Designing a minibinder against HypB

A proline, set between a tyrosine and a serine at the start of a helix, is the landmark of this site on hydrogenase maturation factor HypB from Bacillota. The site also takes in nearby loops and a strand at the beginning of the target's chain. Every structure and outcome here is computed, and none has been tested by experiment.

Target sequence, possibly a single domain: MKRITIEKDVLKNNNDIAKRNREFLKNNNIFTINLLGSPGAGKTSVLEKIIDNITLNYNMAVIEGDLYTTKDAMRIEKHNIDVLQVNTGGACHLDASMIQKSLNYINTQQLDFLVIENIGNLVCPASYDLSEDIKVLVTSVTEGNDKPLKYPSMFQRPSVVILNKIDMLELTDFDKEEFYKDIYSINRDIKVFEISCRSNEGIKELSDYFINRIKNKKSRQY

Starting binder, 66 residues: MKELKELIESMIKNMESDIEQYKVTIDGETFMILVYKELRTGELAYEVYDENGEPVEVEGDVDLKQ

Structure prediction before any mutation:
């Protein structure tokens, strides 16, 4: 006898809560990103590298999604910004209810930039609206060329891809031309930033991009 | 796997949102299934992953008609 169970994620409830959260964030002029990527991509390292550039003039907070540990939240906390760790209780993604609750525990007064660092997974987080202005996907040259074609929905959703660890290009068989061909076949409008958290290449350009988005969010509807 | 194909076809036929996510367990094997409308083309698509997040190929032509 075959046993089949089917569990549908109820995205309608998530999306309804996300709409309310989005209204709150919009009314307070908070630019929000949903930071995605596999565990080996370097999401937390990217955050660590841009914090000092952004916090020179803007207030920043991080909601850190973790399965079982506080390690990533503790790394971000060392940079003297508000960080809230959300233990997902084994869920492989954050949802809008977790974000709604988190907004009660962070100081949103005068907040300019909110980063939601999602669980390191290329599958589960792709479909969840967390009230972000944009999804930002971190991937790396050390993960190989095949991720865009293996996980097309994950590469279809973001406005930005960060190609990390470019200092290691010569140590890998990563082919940038193939990568760009593949991602543009899936998402023609995507912006790509090539960076290295080790060498700091591209970090200023990435930081400047987020700063410009923060400024645009704050200037809209005044 | 025949069960995956039939399930995906049913999920696509009954889609109410632009993207829907399912966790399916068949005889102790767990799969994650995404059914979605491609943002650029409007065409329906699906993706299947095992419990480790690795892509799973579904044999046969899946009927993508809603």
């Amino acid at each position: 006898m075959k046993r089949i169970t089917i569990e549908k994620d109820v995205l309608k409830n998530n999306n309804d809560i996300a709409k309310r959260n989005r209204e709150f964030l919009k009314n307070n002029n908070i630019f929000t990103i949903n930071l995605l990527g596999s565990p080996g991509a370097g999401k937390t390292s990217v955050l660590e590298k841009i914090i000092d550039n952004i916090t020179l003039n803007y207030n920043m907070a991080v909601i850190e999604g973790d399965l079982y540990t506080t390690k990533d939240a503790m790394r971000i906390e060392k940079h003297n910004i508000d960080v809230l760790q959300v233990n997902t209780g084994g869920a492989c993604h954050l949802d809008a209810s977790m974000i709604q609750k988190s907004l009660n525990y962070i100081n949103t007064q005068q907040l300019d930039f909110l980063v939601i660092e999602n669980i390191g997974n290329l599958v589960c987080p792709a479909s969840y609206d967390l009230s972000e202005d944009i999804k930002v996907l971190v991937t790396s040259v050390t993960e190989g060329n095949d991720k865009p074609l293996k996980y097309p929905s994950m590469f279809q959703r973001p406005s930005v891809v960060i190609l990390n660890k470019i200092d290691m290009l010569e140590l890998t068989d990563f082919d940038k031309e193939e990568f760009y061909k593949d991602i543009y076949s899936i998402n023609r409008d995507i912006k790509v930033f090539e960076i290295s958290c080790r060498s700091n290449e591209g970090i200023k350009e990435l930081s400047d991009y987020f700063i410009n988005r923060i400024k645009n969010k704050k200037s809209r509807q005044y | 796997m025949k069960e995956l194909k039939e399930l995906i076809e049913s999920m696509i036929k009954n889609m109410e949102s632009d993207i829907e996510q399912y966790k399916v367990t068949i005889d102790g094997e767990t799969f994650m299934i995404l059914v979605y409308k491609e943002l650029r083309t409007g065409e329906l698509a699906y993706e299947v992953y095992d419990e480790n997040g690795e892509p799973v190929e579904v044999e046969g032509d899946v009927d993508l008609k809603q």

The binder's first strand pairs with the target's opening strand, while its second and third strands face the target's Pro152 and Ser153. Each trial changes binder residues in the current lead, the best design so far, and is judged against it.

1. What happens when Ile19 goes to Trp and Arg40 to Gln? Prediction: the variant is a far better predicted binder and becomes the current lead. On the first strand, Ile19 touched only the target's Ser127; Trp hydrogen-bonds to it and also reaches Ser153 and Arg157. In a binder loop, Arg40 sat beside the target's like-charged Arg188, whereas neutral Gln hydrogen-bonds to that arginine and rests on Ile186. Broader packing and relief of repulsion may both contribute.

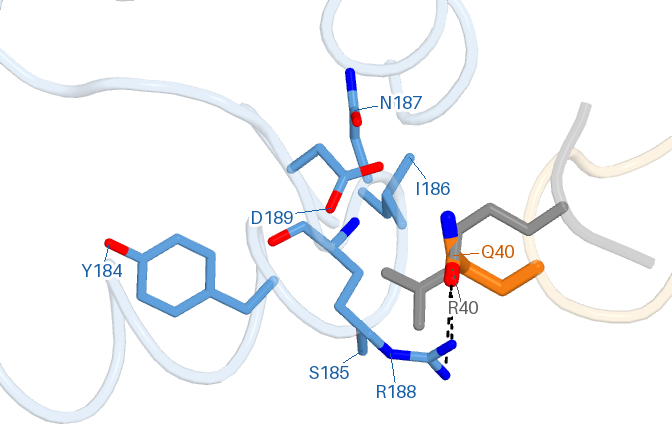
Arg40 to Gln near the target's Ile186 and Arg188, with the old side chain gray, the new one orange and target residues blue. The close-ups each come from a single predicted structure, whose polar contacts are dashed; a bond that most other predictions lack is treated as absent in the text.

2. Does changing Leu7 to Ile, in the binder's helix, matter? Prediction: it is harmless but brings no gain, so Leu7 stays. Both side chains lie against the target's Ile6, which seems to accept either hydrophobic shape.

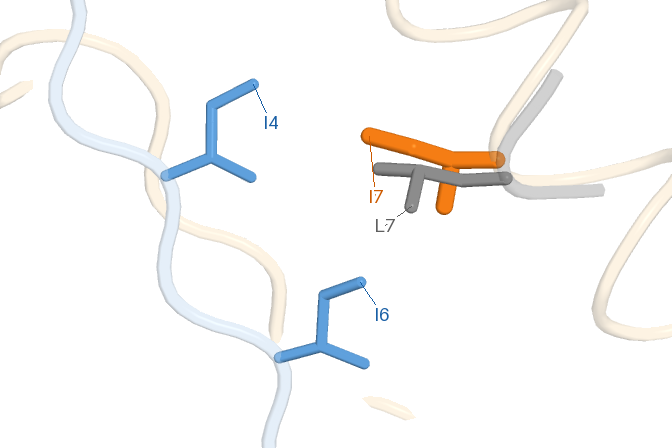
Leu7 to Ile beside the target's Ile4 and Ile6.

3. What about Tyr36 to Phe with Tyr49 to Val? Prediction: the pair is expected to impair binding and is dropped. On the second strand, Phe36 keeps the target's Ser153 and trades Gln156 for Pro152. On the third, the smaller Val49 holds on to the target's Val123 but loses Tyr151. The binder's Gly53 also loses its hydrogen bond to that tyrosine, so this edge of the interface may have loosened.

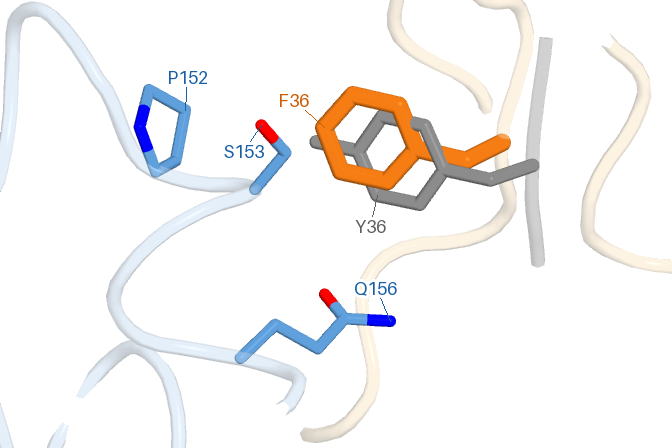
Tyr36 to Phe with the target's Pro152, Ser153 and Gln156.

4. How does Gln21 to Leu fare? Prediction: binding is essentially unchanged, and the current lead stands. This first-strand Gln hydrogen-bonded to the target's Asp9 and Ser127; Leu instead nestles against Leu11 and Tyr128. Backbone pairing with Asp9 disappears, as does the salt bridge from the binder's Glu20 to the target's Lys8. The hydrophobic gain and polar losses may cancel.

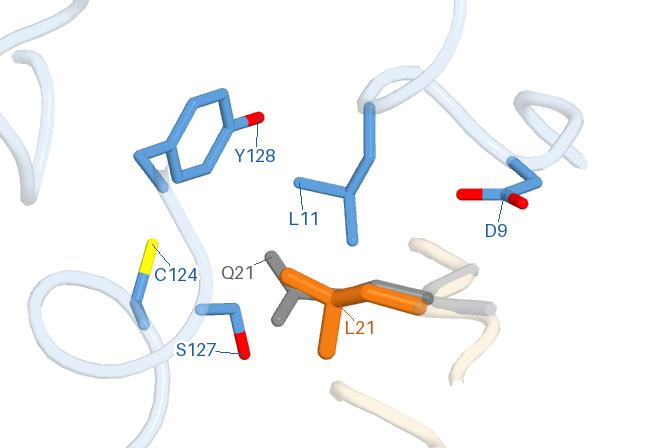
Gln21 to Leu among the target's Asp9, Leu11, Ser127 and Tyr128.

5. What if Trp19 goes to Glu, Gln21 to Leu and Thr25 to Pro? Prediction: the variant scores below the current lead and is set aside. Glu19 forms a salt bridge with the target's Arg157 but leaves Ser153, and Leu21 meets Val10, Leu11 and Tyr128. Pro25, which has no amide hydrogen, loses the backbone hydrogen bond that Thr made with the target's Thr5. Either the missing ring or the interrupted strand pairing could be responsible.

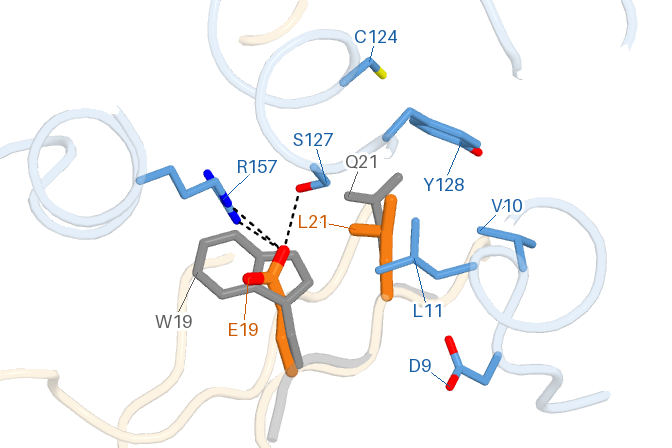
Gln21 to Leu and Trp19 to Glu near the target's Val10, Leu11, Tyr128 and Arg157.

6. What comes of Tyr36 to Phe, Glu38 to Met and Tyr49 to Val? Prediction: they are modelled to stabilize the complex, and all three enter the current lead. Phe36 and Val49 sit as in trial 3, which differs only at position 38, so Met makes the difference. Glu38, on the second strand, only grazed the target's Gln156; the flexible, nonpolar Met settles on Pro152 and Ile186, probably covering a hydrophobic patch. Meanwhile the binder's Glu20 loses its salt bridge, and Gln21 gives up backbone pairing with the target's Asp9 while gaining Val10 and Leu11.

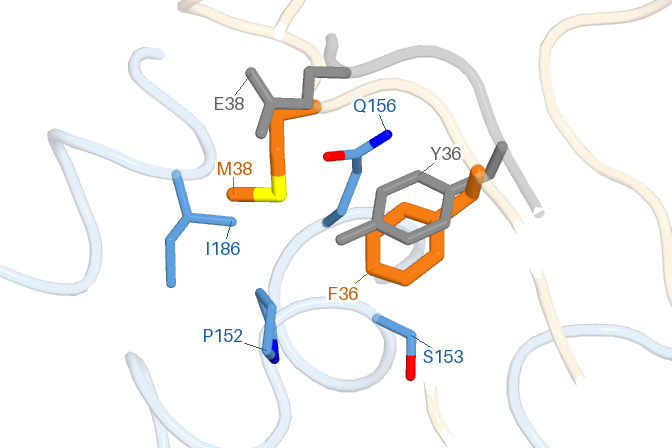
Tyr36 to Phe and Glu38 to Met with the target's Pro152, Ser153, Gln156 and Ile186.

7. What does Trp19 to Glu do alone? Prediction: it is very harmful, and Trp is retained. In the current lead, the indole spans the target's Ala126, Ser127, Ser153, Gln156 and Arg157, with a hydrogen bond to Ser127. Glu offers just a salt bridge to Arg157, which apparently cannot replace so much covered surface.

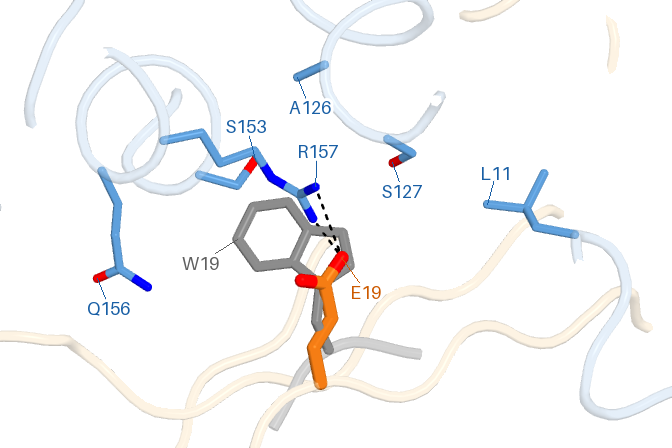
Trp19 to Glu facing the target's Ala126, Ser127, Ser153, Gln156 and Arg157.

8. And Trp19 to Glu together with Thr25 to Glu? Prediction: this scores far below the current lead and is discarded. Glu19 now hydrogen-bonds to the target's Ser127 as well as pairing with Arg157, yet still lacks the ring's breadth. Glu25 preserves the backbone bond to the target's Thr5. Given trial 7, losing Trp is probably explanation enough.

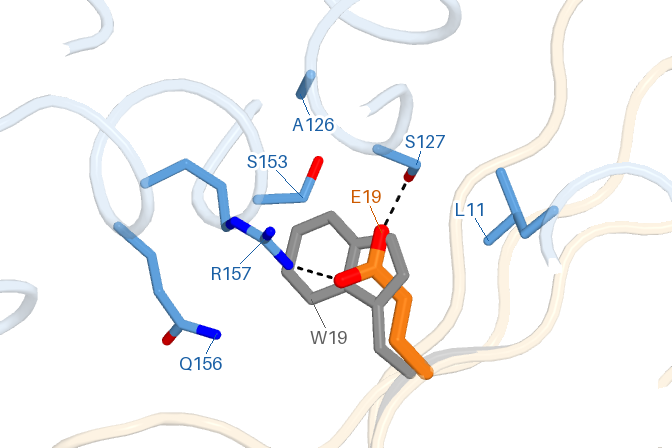
Trp19 to Glu near the target's Ser127 and Arg157.

9. What follows from Phe36 to Ser and Gly53 to Ser? Prediction: the complex is strongly destabilized, and neither change is kept. The variant has no reliable modelled position on the target, so its contacts cannot be read. Ser36 removes a ring that lay on the target's Pro152 and Ser153. Ser53 adds a side chain to a loop that skimmed the target's Cys92, Asn121 and Leu122 and may need glycine's flexibility. Either could be at fault.

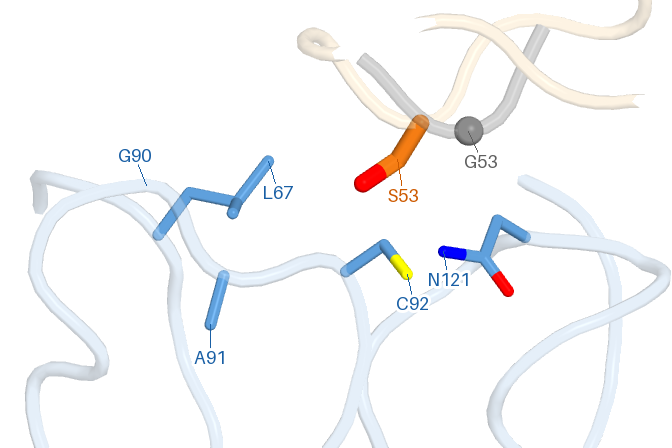
Gly53 to Ser near the target's Cys92 and Asn121.

10. How do Met38 to Tyr and Glu47 to Gln compare with the current lead? Prediction: they make a much poorer predicted binder and are not adopted. The stiffer Tyr38 touches the target's Pro152 but misses Ile186. On the third strand, Gln47 keeps Glu's hydrogen bonds to the target's Ser153, though its packing shifts from Val123 and Ser153 toward Pro152. The cost could lie in poorer hydrophobic fit, the lost charge, or both.

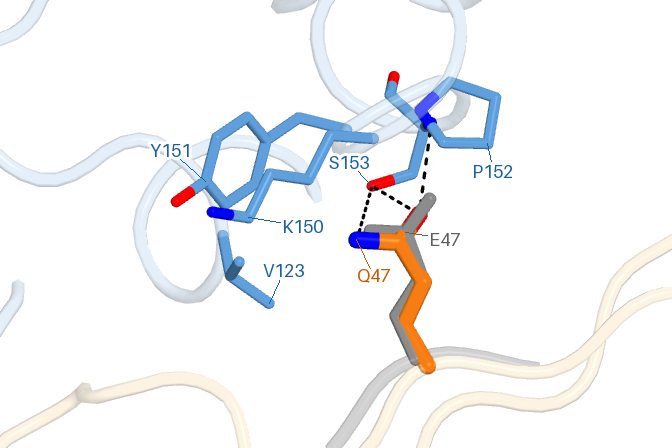
Glu47 to Gln with the target's Val123, Tyr151, Pro152 and Ser153.

11. What is the effect of Thr25 to Leu and Met32 to Leu? Prediction: binding is impaired, so both are left behind. Leu25 maintains backbone pairing with the target's Thr5, and Leu32, on the second strand, touches Cys124 as Met did. Those contacts do not explain the decline, although the binder's Gln21 does slip off the target's Val10 and Leu11.

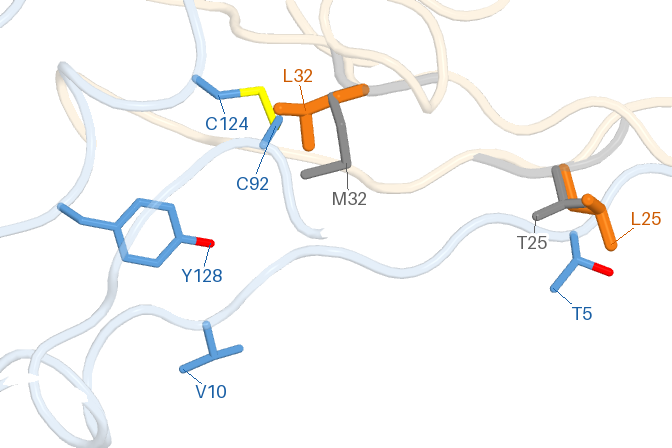
Thr25 to Leu and Met32 to Leu near the target's Thr5 and Cys124.

12. What about Trp19 to Asn with Thr25 to Glu? Prediction: the pair is expected to be very harmful, and the current lead holds. Asn19 makes only a hydrogen bond to the target's Arg157, while Glu25 again keeps the strand pairing. A neutral polar residue also fails to stand in for Trp, suggesting that coverage matters here beyond charge.

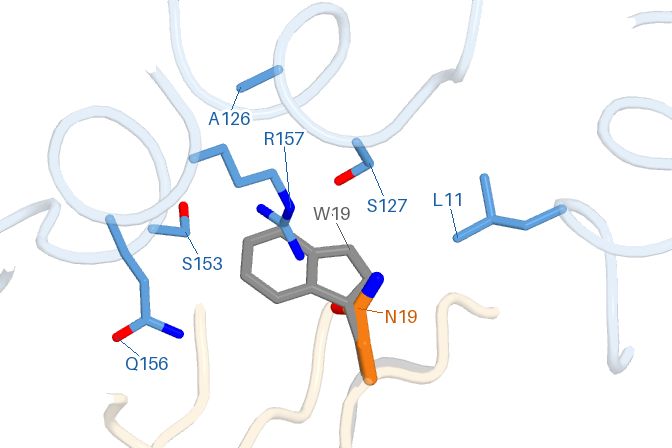
Trp19 to Asn beside the target's Ser127, Ser153 and Arg157.

13. How does Gln21 to Leu fare on the current lead? Prediction: it is expected to improve binding and is carried forward. Leu gives up Gln's hydrogen bond to the target's Ser127, keeps Val10 and Leu11, and adds Tyr128, a fitting set of neighbors for a nonpolar side chain. The bonds to the target's Asp9 and Lys8 that it cost in trial 4 are already gone, which may be why it now pays.

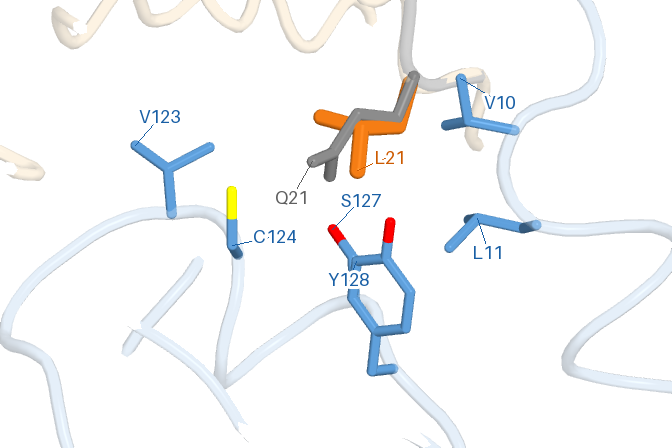
Gln21 to Leu among the target's Val10, Leu11, Ser127 and Tyr128.

14. What if Val24 goes to Leu, Leu39 to Tyr and Glu47 to Pro? Prediction: the variant scores far lower and is rejected, with a binding mode too uncertain to interpret. Val24 had rested on the target's Ile6, and the loop residue Leu39 on Gln156 and Asn187. Pro47 cannot reproduce Glu's hydrogen bonds to the target's Ser153 and may distort its strand, but the blame cannot be apportioned.

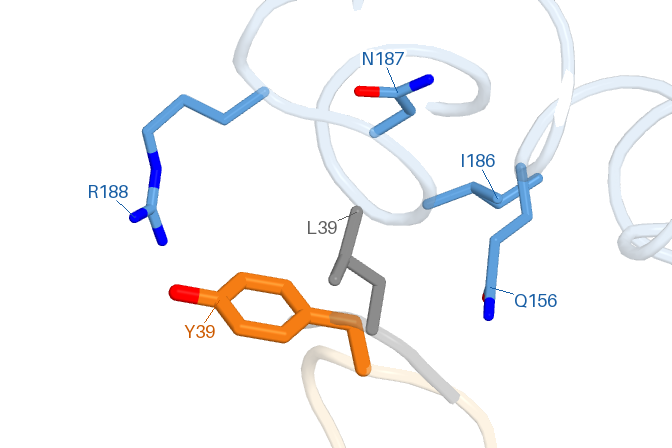
Leu39 to Tyr, laid onto the earlier design's pose, near the target's Gln156 and Asn187.

15. Do Glu16 to Asp and Leu34 to Met make a difference? Prediction: together they destabilize the modelled complex, and neither is retained. Both acids at loop position 16 merely brush the target's Lys8. Met34, on the second strand, keeps the target's Val123 and adds Ser153, while the binder's Tyr22 parts from the target's Ile6. These small shifts give no clear cause.

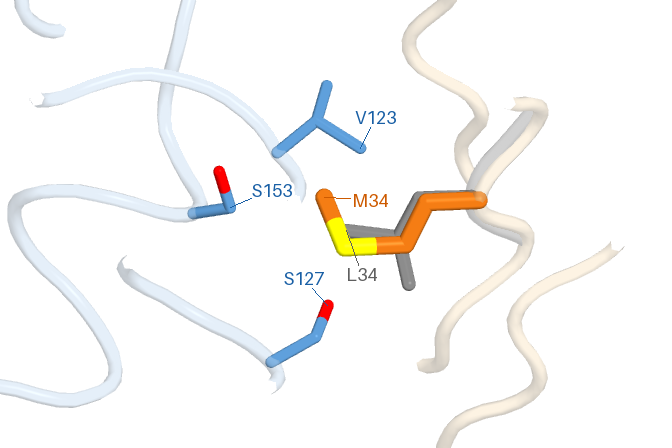
Leu34 to Met with the target's Val123, Ser127 and Ser153.

16. What results from Trp19 to Phe, Asp27 to Glu and Glu47 to Asn? Prediction: a far poorer predicted binder, so the current lead remains. Phe19 reaches the target's Ser153 and Arg157 but not Ala126 or Gln156, and lacks the indole NH to bond with Ser127. The shorter Asn47 abandons the target's Ser153 for Val123 and the backbone of Lys150. Glu27 mimics Asp against the target's Lys2 and Arg3, making the other two changes likelier causes.

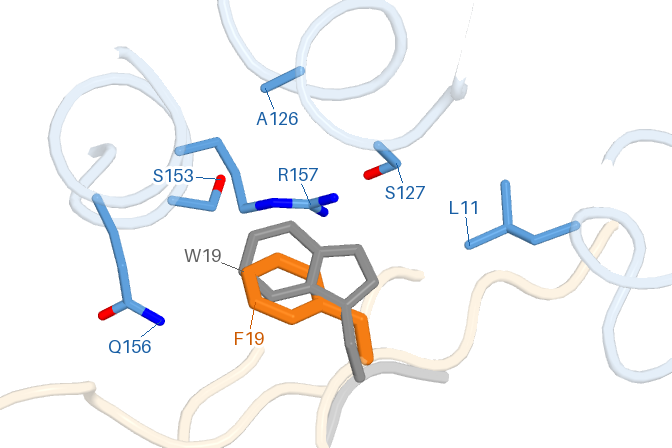
Trp19 to Phe facing the target's Ala126, Ser127, Ser153, Gln156 and Arg157.

17. How do Gln40 to Phe and Glu47 to Gln fare? Prediction: they are expected to impair binding severely and are not taken up. Phe40 stays against the target's Ile186, Asn187 and Arg188, but loses Ser185 and the hydrogen bond to Arg188. Gln47 again hydrogen-bonds to the target's Ser153 while packing less closely on it. This echo of trial 10 hints that the acid matters, though Gln47 never appears alone.

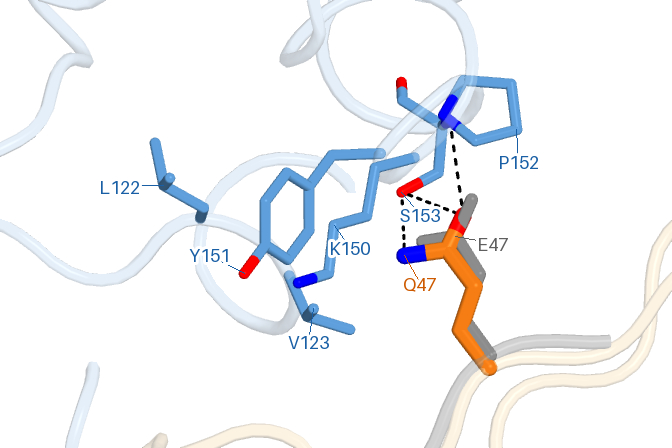
Glu47 to Gln near the target's Tyr151, Pro152 and Ser153.

The best design overall comes from trial 13 and carries Trp19, Leu21, Phe36, Met38, Gln40 and Val49. It is a far better predicted binder than the starting design, with a confidently modelled interface.

Final binder: MKELKELIESMIKNMESDWELYKVTIDGETFMILVFKMLQTGELAYEVVDENGEPVEVEGDVDLKQ

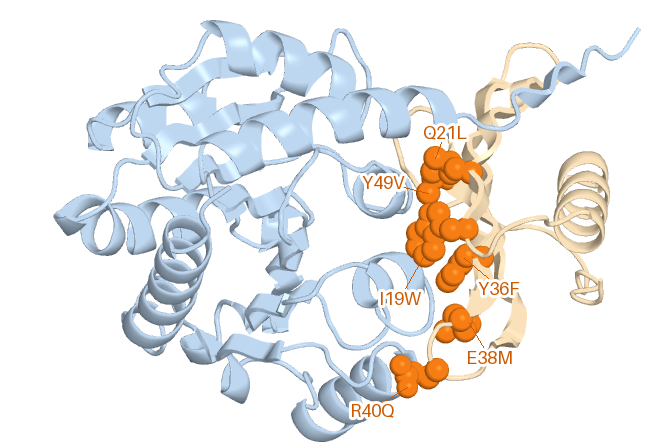
The whole final complex, with the target pale blue, the binder pale orange and side chains that differ from the start as orange spheres.

What does this target want from a binder? The predictions favor a strand whose backbone, at binder positions 23, 25 and 27, pairs with the target's Glu7, Thr5 and Arg3. The best-supported side chains are Trp19, broad enough to reach from the target's Ala126 to Arg157; a flexible, nonpolar Met38 on the target's Pro152 and Ile186; and Leu21 against the target's Val10, Leu11 and Tyr128, a benefit that depends on its surroundings.

From changes made only in combination, the predictions also favor a neutral hydrogen-bonding Gln40 beside the target's Arg188, Glu47 bonded to the target's Ser153, and an aromatic ring at position 36. They argue against smaller polar residues at 19, even with a salt bridge on offer, and more tentatively against Arg or Phe at 40, Tyr at 38 and proline in the binder's strands.